The surface this nanobody covers is a mixed one. Part of it is greasy, built from side chains on neighbouring strands and a helix. Around that patch lie charged residues of both signs, and beside it runs a stretch of loop and helix end with many exposed backbone groups. The target is a protein from the fungus *Fusarium*, catalogued only under the name of its genome entry, "Chromosome 2, complete genome"; the chain used may be a single domain. The structures and outcomes described here all come from computer models, and no experiment has tested them.

Target sequence: MAPSLDHVFTMRMYTSPAKAVVIPEAKGKNHRIIAFLTHGNIKGSGFEAELQPGGADWILRDPETNTGHLDVRVQFRNSEGHSFYIYFQGVLQIDDKWMEVFTGGPKARTLEFGENYWLSAPVLETSHPDFKWVERSEFVGELRWFIDEDGSVAVENAIYKVLPSSG

Starting nanobody sequence: QVQLQESGGGLVQAGGSLRLSCAASGSTDNIKSMDWDRQAPGKQRELVATINVFGDTKYADSVKGRFTISRDNAKNTVYLQMNSLKPEDTAVYYCNARSWDDDDKRVQYWGQGTQVTVSS

Predicted structure:
């Protein structure tokens, strides 16, 4: 029997592809992409908070395999002063659908979760006394591009708590 | 705003070569992709080649192996090297650029077009 997954939070983190930093062939054949995550929210399990400034994804792209290696650090705070700090590595398939959003092409659209391989291993820390269980849990996340009705671009990360196979 | 200026078109015999240039000026820092499209008389405009900010390229099947798109970032210029030209390549070739603008809206800029005529 395999471990199971329980959805606990979804982050929505807005970014501007126009303002992303791109460094081609950084120290070799790979490409650096820095996507600033400027505003947004985390919601789930009865908790809600706003994304704070200073977060980004420092993606390293391998152009031979079109694999993006994620490196994210973000922080959230609510009006009551409770915070979440979340960081993750992960793996992204940079396929045509993903690139269409990044480059602003005519086919750019919200992707559904699972349309490409875009997964994370989030680690969570919090000051909220009722949510300290996140510091004693393992997680996986599934990501997608999300485009708002006004055209604003976000990355969403649906975060799942991993439960042992016996329960 | 971005302005695109194409050059390099002309008349060439079948089997010959041409190199098209597209110089970009203005607010070019946000351009994420540059394309060459073409439109033959009586036909729909079609994508010929694309190059994105990473240098990834894609080509229409009809030109693979004969055409090469490239970019000189220092000059903000994109090139289309066209070899082994055929009469079927006769068209007006358009450069265009794609990006997200400062309001996070998709934006596309077009050049005026340059005529390529391949005689048999």
């Amino acid at each position: 029997m395999a471990p199971s997954l329980d959805h606990v939070f979804t982050m929505r983190m807005y970014t501007s592809p126009a303002k992303a930093v791109v460094i081609p062939e950084a120290k070799g054949k790979n490409h650096r992409i820095i996507a600033f995550l400027t505003h947004g929210n985390i919601k789930g399990s009865g908790f809600e908070a706003e994304l704070q400034p200073g977060g980004a994804d420092w993606i390293l792209r391998d152009p031979e395999t079109n694999t993006g290696h994620l490196d994210v650090r973000v922080q959230f705070r609510n009006s009551e002063g409770h915070s979440f700090y979340i960081y993750f590595q992960g793996v992204l398939q940079i396929d045509d659908k993903w690139m269409e959003v990044f480059t602003g092409g005519p086919k750019a659209r919200t992707l559904e979760f699972g349309e490409n391989y875009w997964l994370s291993a989030p680690v969570l820390e919090t000051s909220h006394p009722d949510f300290k269980w996140v510091e004693r849990s393992e997680f996986v996340g599934e990501l997608r591009w999300f485009i708002d009705e006004d055209g604003s671009v976000a990355v969403e990360n649906a975060i799942y708590k991993v439960l042992p196979s016996s329960g | 705003q971005v302005q695109l200026q194409e050059s390099g078109g002309g008349l060439v015999q079948a089997g010959g070569s041409l190199r098209l240039s597209c110089a970009a000026s203005g607010s070019t820092d946000n351009i994420k992709s540059m394309d060459w499209d073409r439109q033959a008389p009586g036909k729909q405009r079609e994508l010929v080649a694309t190059i994105n900010v990473f240098g990834d390229t894609k080509y229409a099947d009809s030109v693979k192996g004969r055409f090469t798109i490239s970019r000189d970032n220092a000059k903000n210029t994109v090139y289309l090297q066209m070899n082994s030209l055929k009469p079927e390549d006769t068209a007006v070739y358009y450069c265009n650029a794609r990006s997200w603008d400062d309001d996070d809206k998709r934006v596309q800029y077009w050049g005026q077009g340059t005529q390529v005529t391949v005689s048999s």

Residues are numbered sequentially along each chain, not by an antibody scheme. In the starting model, F54 in the nanobody's CDR2 sat on the target's greasy patch: V22, H31, I33, M99 and F102. Nearby, binder D56 formed a salt bridge with target R61, and binder K58 formed one with target D96. CDR3 supplied much of the rest. Its W100 lay against P17, A18, V101, G104 and V153 of the target, while D104, K105 and R106 made hydrogen bonds around it. K32 in CDR1 reached P17, A18 and T103. This was the first baseline, and each step below was compared with the best design up to that point.

Step 1 was F54R, in CDR2. Basically, F54R pushed predicted binding sharply downward, and the baseline stayed as it was. F54 had rested on V22, H31, I33, M99 and F102 of the target; with arginine there, the model could not settle on a reliable placement. The likely reason is that a charged side chain is poorly suited to a largely hydrophobic patch.

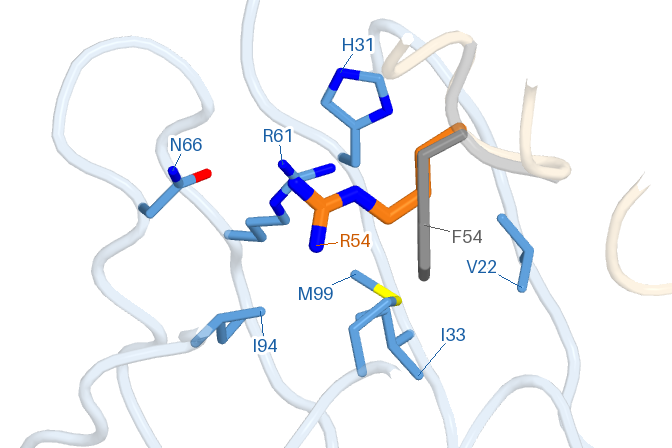
F54R laid onto the earlier design's pose, with the old side chain in gray, the new one in orange and target residues including V22, I33, R61 and M99 in blue. Dashes in these pictures mark polar contacts in a single prediction; the description keeps to bonds found in a majority of the models.

Step 2 was F54L, at the same position. When F54L was introduced into the baseline, predicted binding to the target declined, so phenylalanine was kept. Leucine still touched V22, I33 and M99 and added R61, but contact with H31 and F102 was gone. Leucine is hydrophobic too, but smaller and not aromatic, so it probably covered the patch less fully.

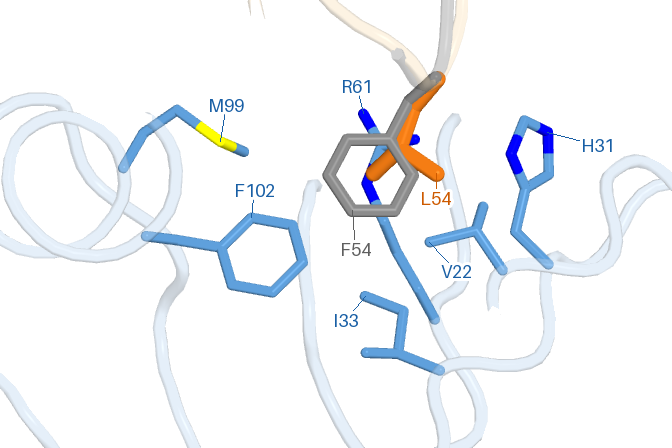
F54L beside target residues V22, H31, I33, R61, M99 and F102.

Step 3 combined F54L with K105R, the latter in CDR3. With both engineered in, the target was predicted to find the nanobody a looser partner, and neither change was carried forward. L54 touched the same residues as in step 2, and its backbone now hydrogen-bonded to H31. K105 had hydrogen-bonded to the backbone of target D150; R105 held no steady contact. Since F54L alone had already been unfavorable, the share due to K105R is unknown.

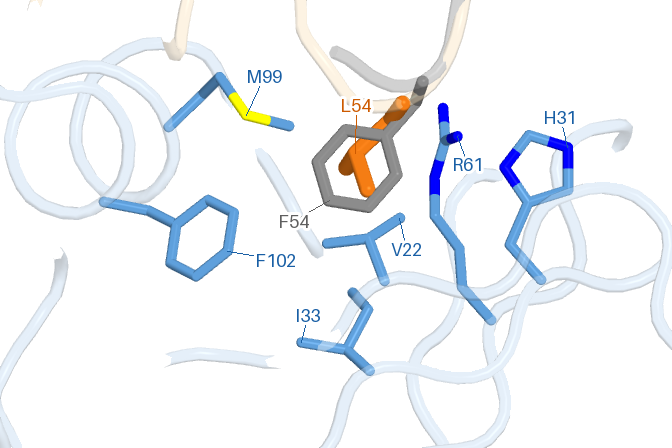
F54L from the paired change, beside target residues V22, H31, I33, R61, M99 and F102.

Step 4 was R98F, near the start of CDR3. R98F appeared to have no real effect on predicted binding, and the baseline was retained. R98 had rested on target P106, and F98 spread over G104, G105 and P106. The broader contact brought no predicted gain, which the contacts themselves do not explain.

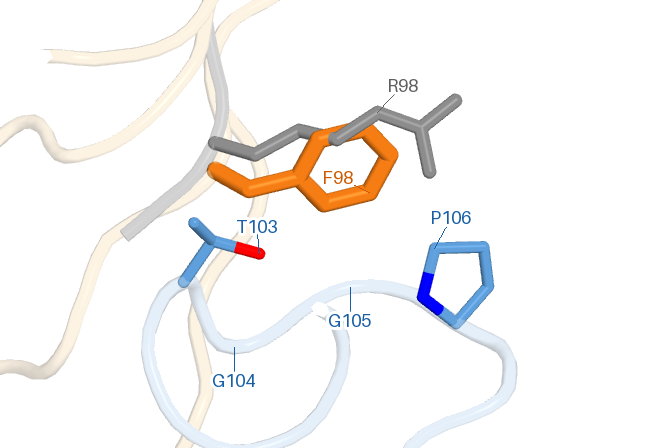
R98F beside target residues T103, G104, G105 and P106.

Step 5 was D56A, in CDR2. Basically, D56A pushed predicted binding steeply downward, and aspartate stayed in the baseline. D56 had paired with target R61 in a salt bridge. Alanine has no charge to offer that arginine, and the model no longer gave a dependable position for this part of the interface. Loss of the charge pair is the probable cause.

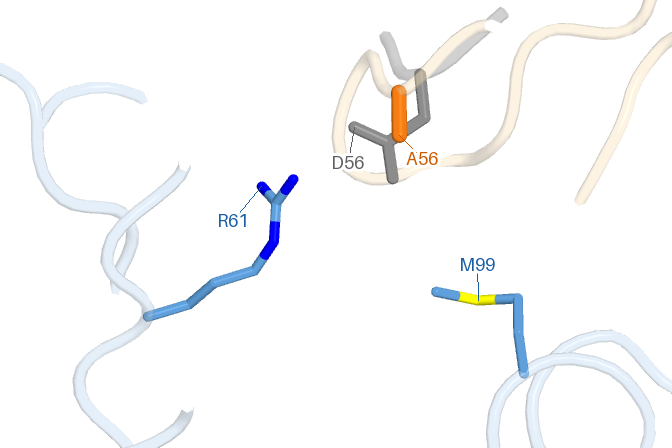
D56A beside target residues R61 and M99.

Step 6 was N52D, also in CDR2. When N52D was introduced into the baseline, predicted binding declined, and N52 was kept. The asparagine had only grazed target M99 and T103, and the aspartate grazed M99 alone. So small a difference does not account for the decline.

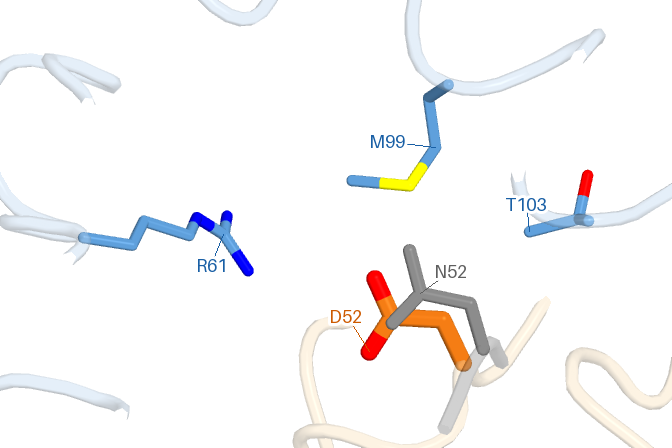
N52D beside target residues R61, M99 and T103.

Step 7 joined two CDR3 changes, D101W and R106S. With both in place, the target was predicted to find the nanobody a much looser partner, and both were dropped. D101 had lightly touched target A18. R106 had lain against G104 and A108 and hydrogen-bonded to the backbone of A108. Neither new residue was placed with confidence. Serine is shorter than arginine and uncharged, so it may not have replaced those contacts, but the pair cannot be untangled.

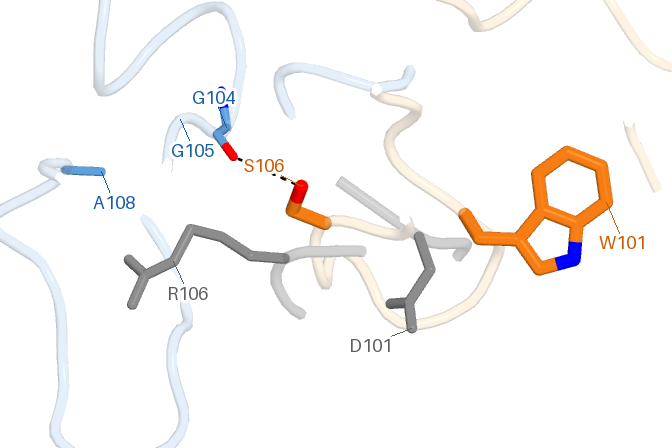
D101W and R106S beside target residues G104, G105 and A108.

Step 8 joined two adjacent CDR3 changes, R98E and S99G. Together, R98E and S99G appeared to improve predicted binding to the target, and the design carrying both became the baseline. E98 touched G105 where R98 had touched P106. S99 had made only slight contact with T103 and G104, whereas G99 formed a backbone-to-backbone hydrogen bond with T103. R106 also shifted, giving up A108 for G104, G105 and P106. The new backbone bond may have helped, but the two changes were not tested apart.

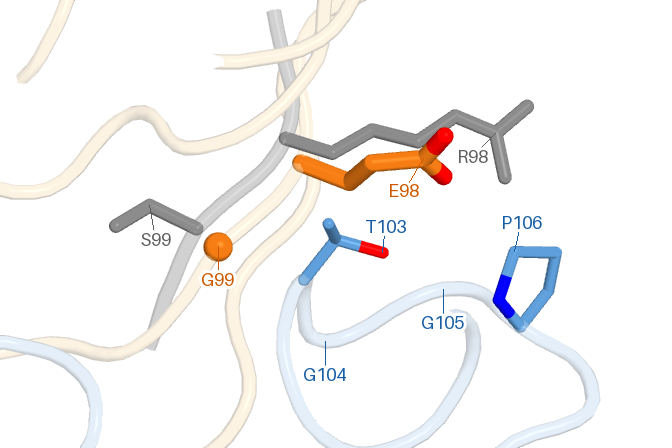
R98E and S99G beside target residues T103, G104, G105 and P106.

Step 9 joined D102N and R106G, both in CDR3. Basically, this pair pushed predicted binding far downward, and the baseline stood. D102 had brushed target K19, and N102 held no lasting contact. R106 had hydrogen-bonded to the backbone of G104 and G105 and rested on P106; G106 only grazed G104. Glycine has no side chain to make such bonds, a plausible cause, though D102N may have contributed.

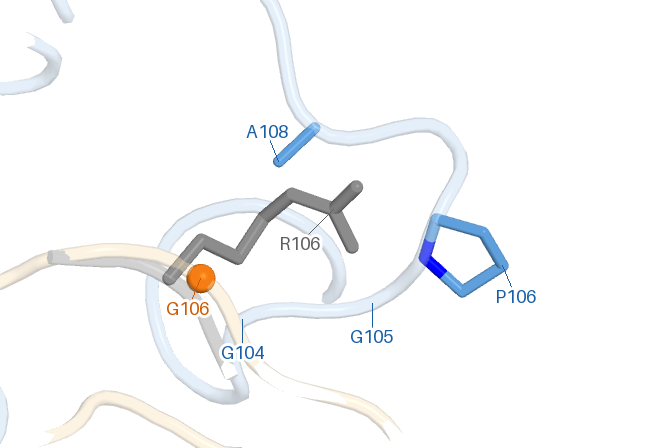
R106G beside target residues G104, G105, P106 and A108.

Step 10 was D56Y, in CDR2. When D56Y was introduced into the baseline, predicted binding to the target declined greatly, and D56 remained. The salt bridge with target R61 was lost, and the tyrosine had no trustworthy placement. Tyrosine is polar at its tip but normally uncharged, so it probably could not stand in for aspartate opposite an arginine.

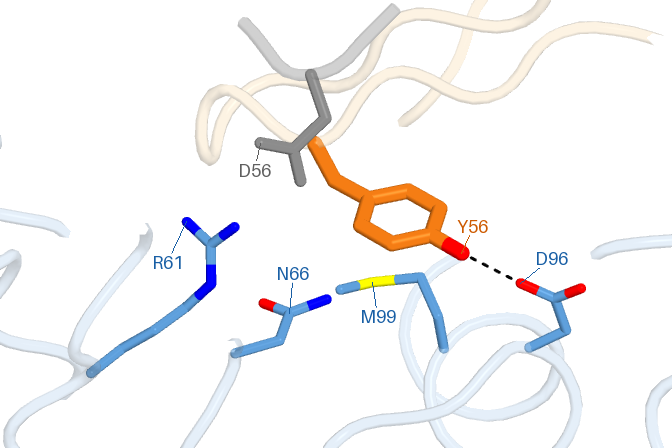
D56Y beside target residues R61, N66, D96 and M99.

Step 11 joined F54P in CDR2 with G99L in CDR3. With both engineered in, the target was predicted to find the nanobody a far looser partner, and neither was kept. Before the step, F54 covered the greasy patch and G99 held its backbone bond to T103. Afterwards the model was unsure of both positions. Proline is smaller than phenylalanine and lacks its aromatic ring, which may have cost contact, but G99L could share the blame.

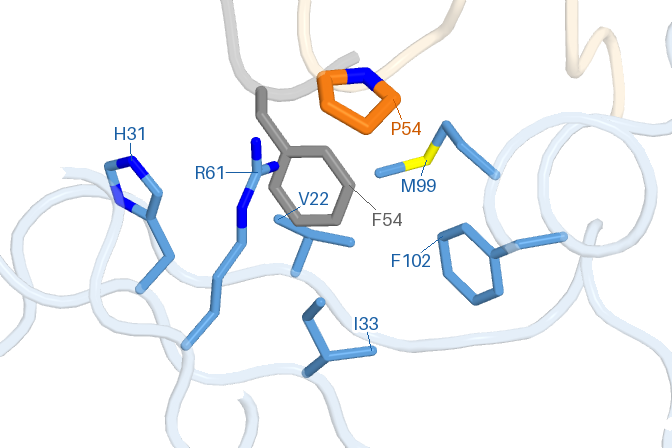
F54P beside target residues V22, H31, I33, R61, M99 and F102.

Step 12 was D56P. D56P appeared to impair predicted binding to the target severely, and the baseline kept its aspartate. Once more the salt bridge to R61 disappeared and the model offered no reliable pose for the new residue. Proline carries no side-chain charge, so the missing partner for R61 is again the likeliest reason.

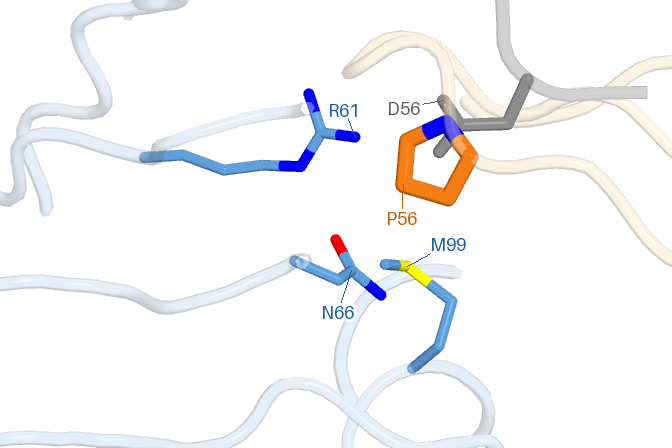
D56P beside target residues R61, N66 and M99.

Step 13 was N52F, in CDR2. Basically, N52F pushed predicted binding a long way downward, and N52 was retained. The asparagine had made only light contact with target M99 and T103; the phenylalanine could not be placed with confidence. Its bulk may have been hard to accommodate, although size cannot explain the earlier decline with the similarly sized aspartate.

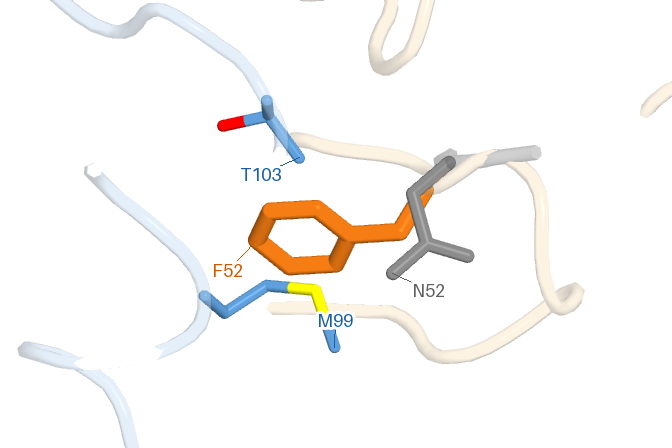
N52F beside target residues M99 and T103.

Step 14 was W100Y, in CDR3. When W100Y was introduced into the baseline, predicted binding to the target improved, and Y100 was carried forward. Tyrosine kept the contacts with P17, A18, G104 and V153 and the hydrogen bond to the backbone of V101, and it added T103. Elsewhere, D104 gained contact with P17 and K105 a hydrogen bond to S152, while K32 lost its contacts with A18. A smaller aromatic ring with a polar group perhaps fits this site better.

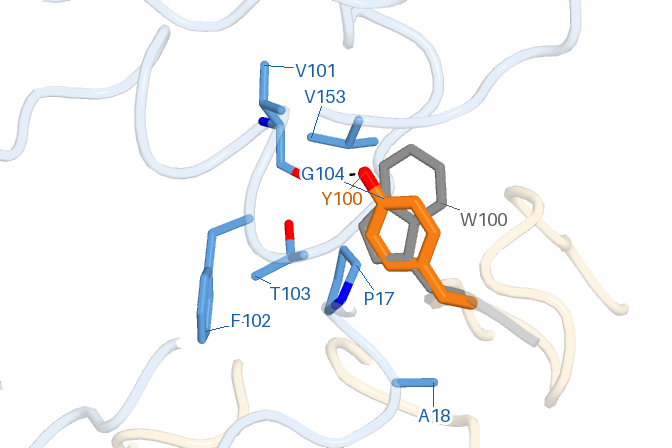
W100Y beside target residues P17, A18, V101, F102, T103, G104 and V153.

Step 15 was E98N, in CDR3. With E98N engineered in, the target was predicted to find the nanobody a tighter partner, and N98 joined the baseline. Glutamate had touched G105 and P106; asparagine touched only G105. The contacts therefore do not explain the gain, though they show that little contact was needed from this position.

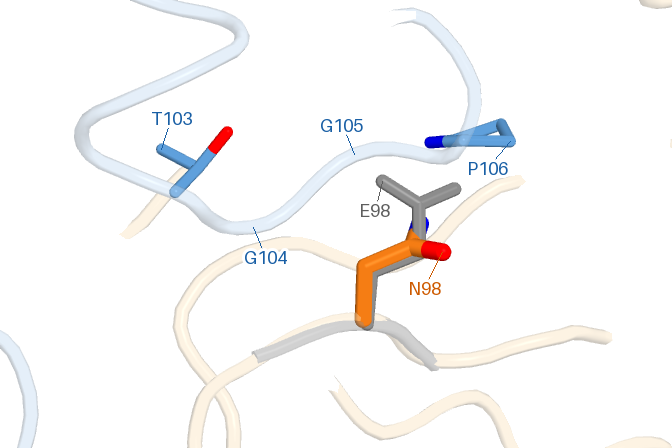
E98N beside target residues T103, G104, G105 and P106.

Step 16 joined G99E and Y100L, neighbours in CDR3. Together, G99E and Y100L appeared to impair predicted binding to the target severely, and both were discarded. E99 lost the backbone bond to T103. L100 still lay against P17, A18, T103 and G104, but lost V153 and the hydrogen bond to V101. Leucine's side chain cannot form hydrogen bonds, which may explain part of the drop; the share due to G99E is unknown.

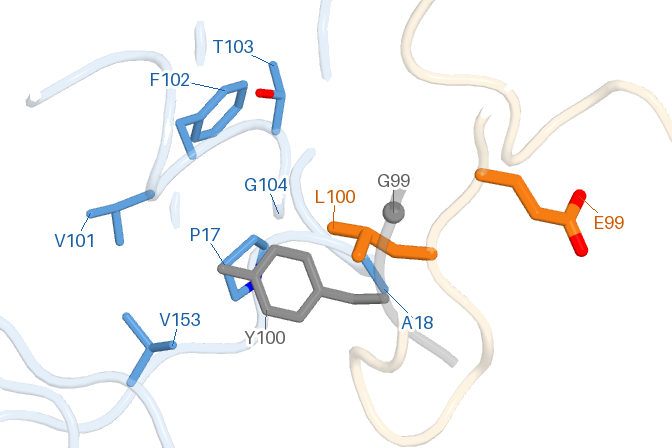
G99E and Y100L beside target residues P17, A18, V101, F102, T103, G104 and V153.

Step 17 joined D56G in CDR2 with R106K in CDR3. Basically, the pair pushed predicted binding far downward, and the baseline was left unchanged. G56 kept no steady contact, so the salt bridge to R61 was gone. K106 still touched G104 and hydrogen-bonded to the backbone of G105, but exchanged P106 for A108. The lost charge pair is a likely contributor, though R106K was not tested alone.

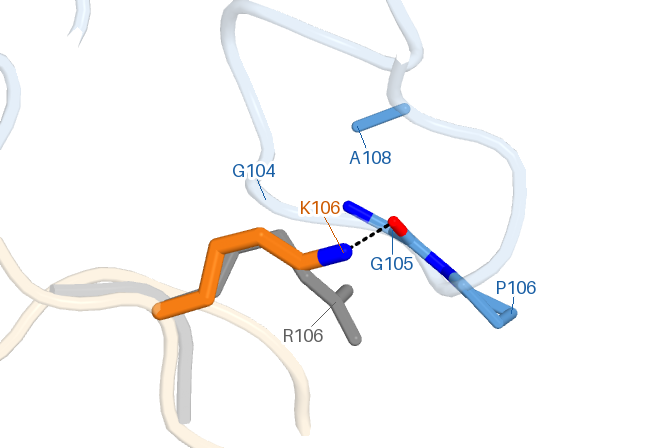
R106K beside target residues G104, G105, P106 and A108.

The best design overall was therefore the one from step 15. It differs from the start by R98N, S99G and W100Y, and is predicted to bind far better than the start.

Final nanobody sequence: QVQLQESGGGLVQAGGSLRLSCAASGSTDNIKSMDWDRQAPGKQRELVATINVFGDTKYADSVKGRFTISRDNAKNTVYLQMNSLKPEDTAVYYCNANGYDDDDKRVQYWGQGTQVTVSS

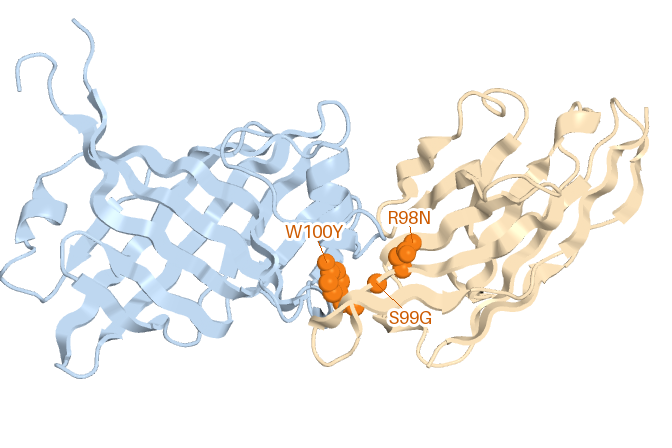
The whole final complex, with the target in pale blue, the nanobody in pale orange and the side chains that differ from the start as orange spheres.

What does this target want from a binder? Opposite R61, the predictions favor an aspartate at position 56: alanine, tyrosine and proline each brought a large predicted loss, as did glycine alongside R106K. Glutamate was not tried. Over V22, H31, I33, M99 and F102, they favor a large aromatic side chain at position 54. Leucine was worse and arginine much worse, so charge is to be avoided there. Position 52 is best left as asparagine, since both aspartate and phenylalanine were unfavorable.

In CDR3, an aromatic residue that can also hydrogen-bond suits position 100, with tyrosine preferred to tungsten-sized bulk in the form of tryptophan; leucine fell short, but only in a pair. Position 98 is tolerant, and a small, uncharged polar asparagine did best. Glycine at 99 is favored more tentatively, because it arrived with another change and its replacements were also tested in pairs. Arginine at 106 looks worth keeping for its bonds to the backbone of G104 and G105, with the same caution: serine, glycine and lysine all came with a partner. K32, K58 and D104 also make polar contacts in the final model, but they were never varied, so their importance remains an open question.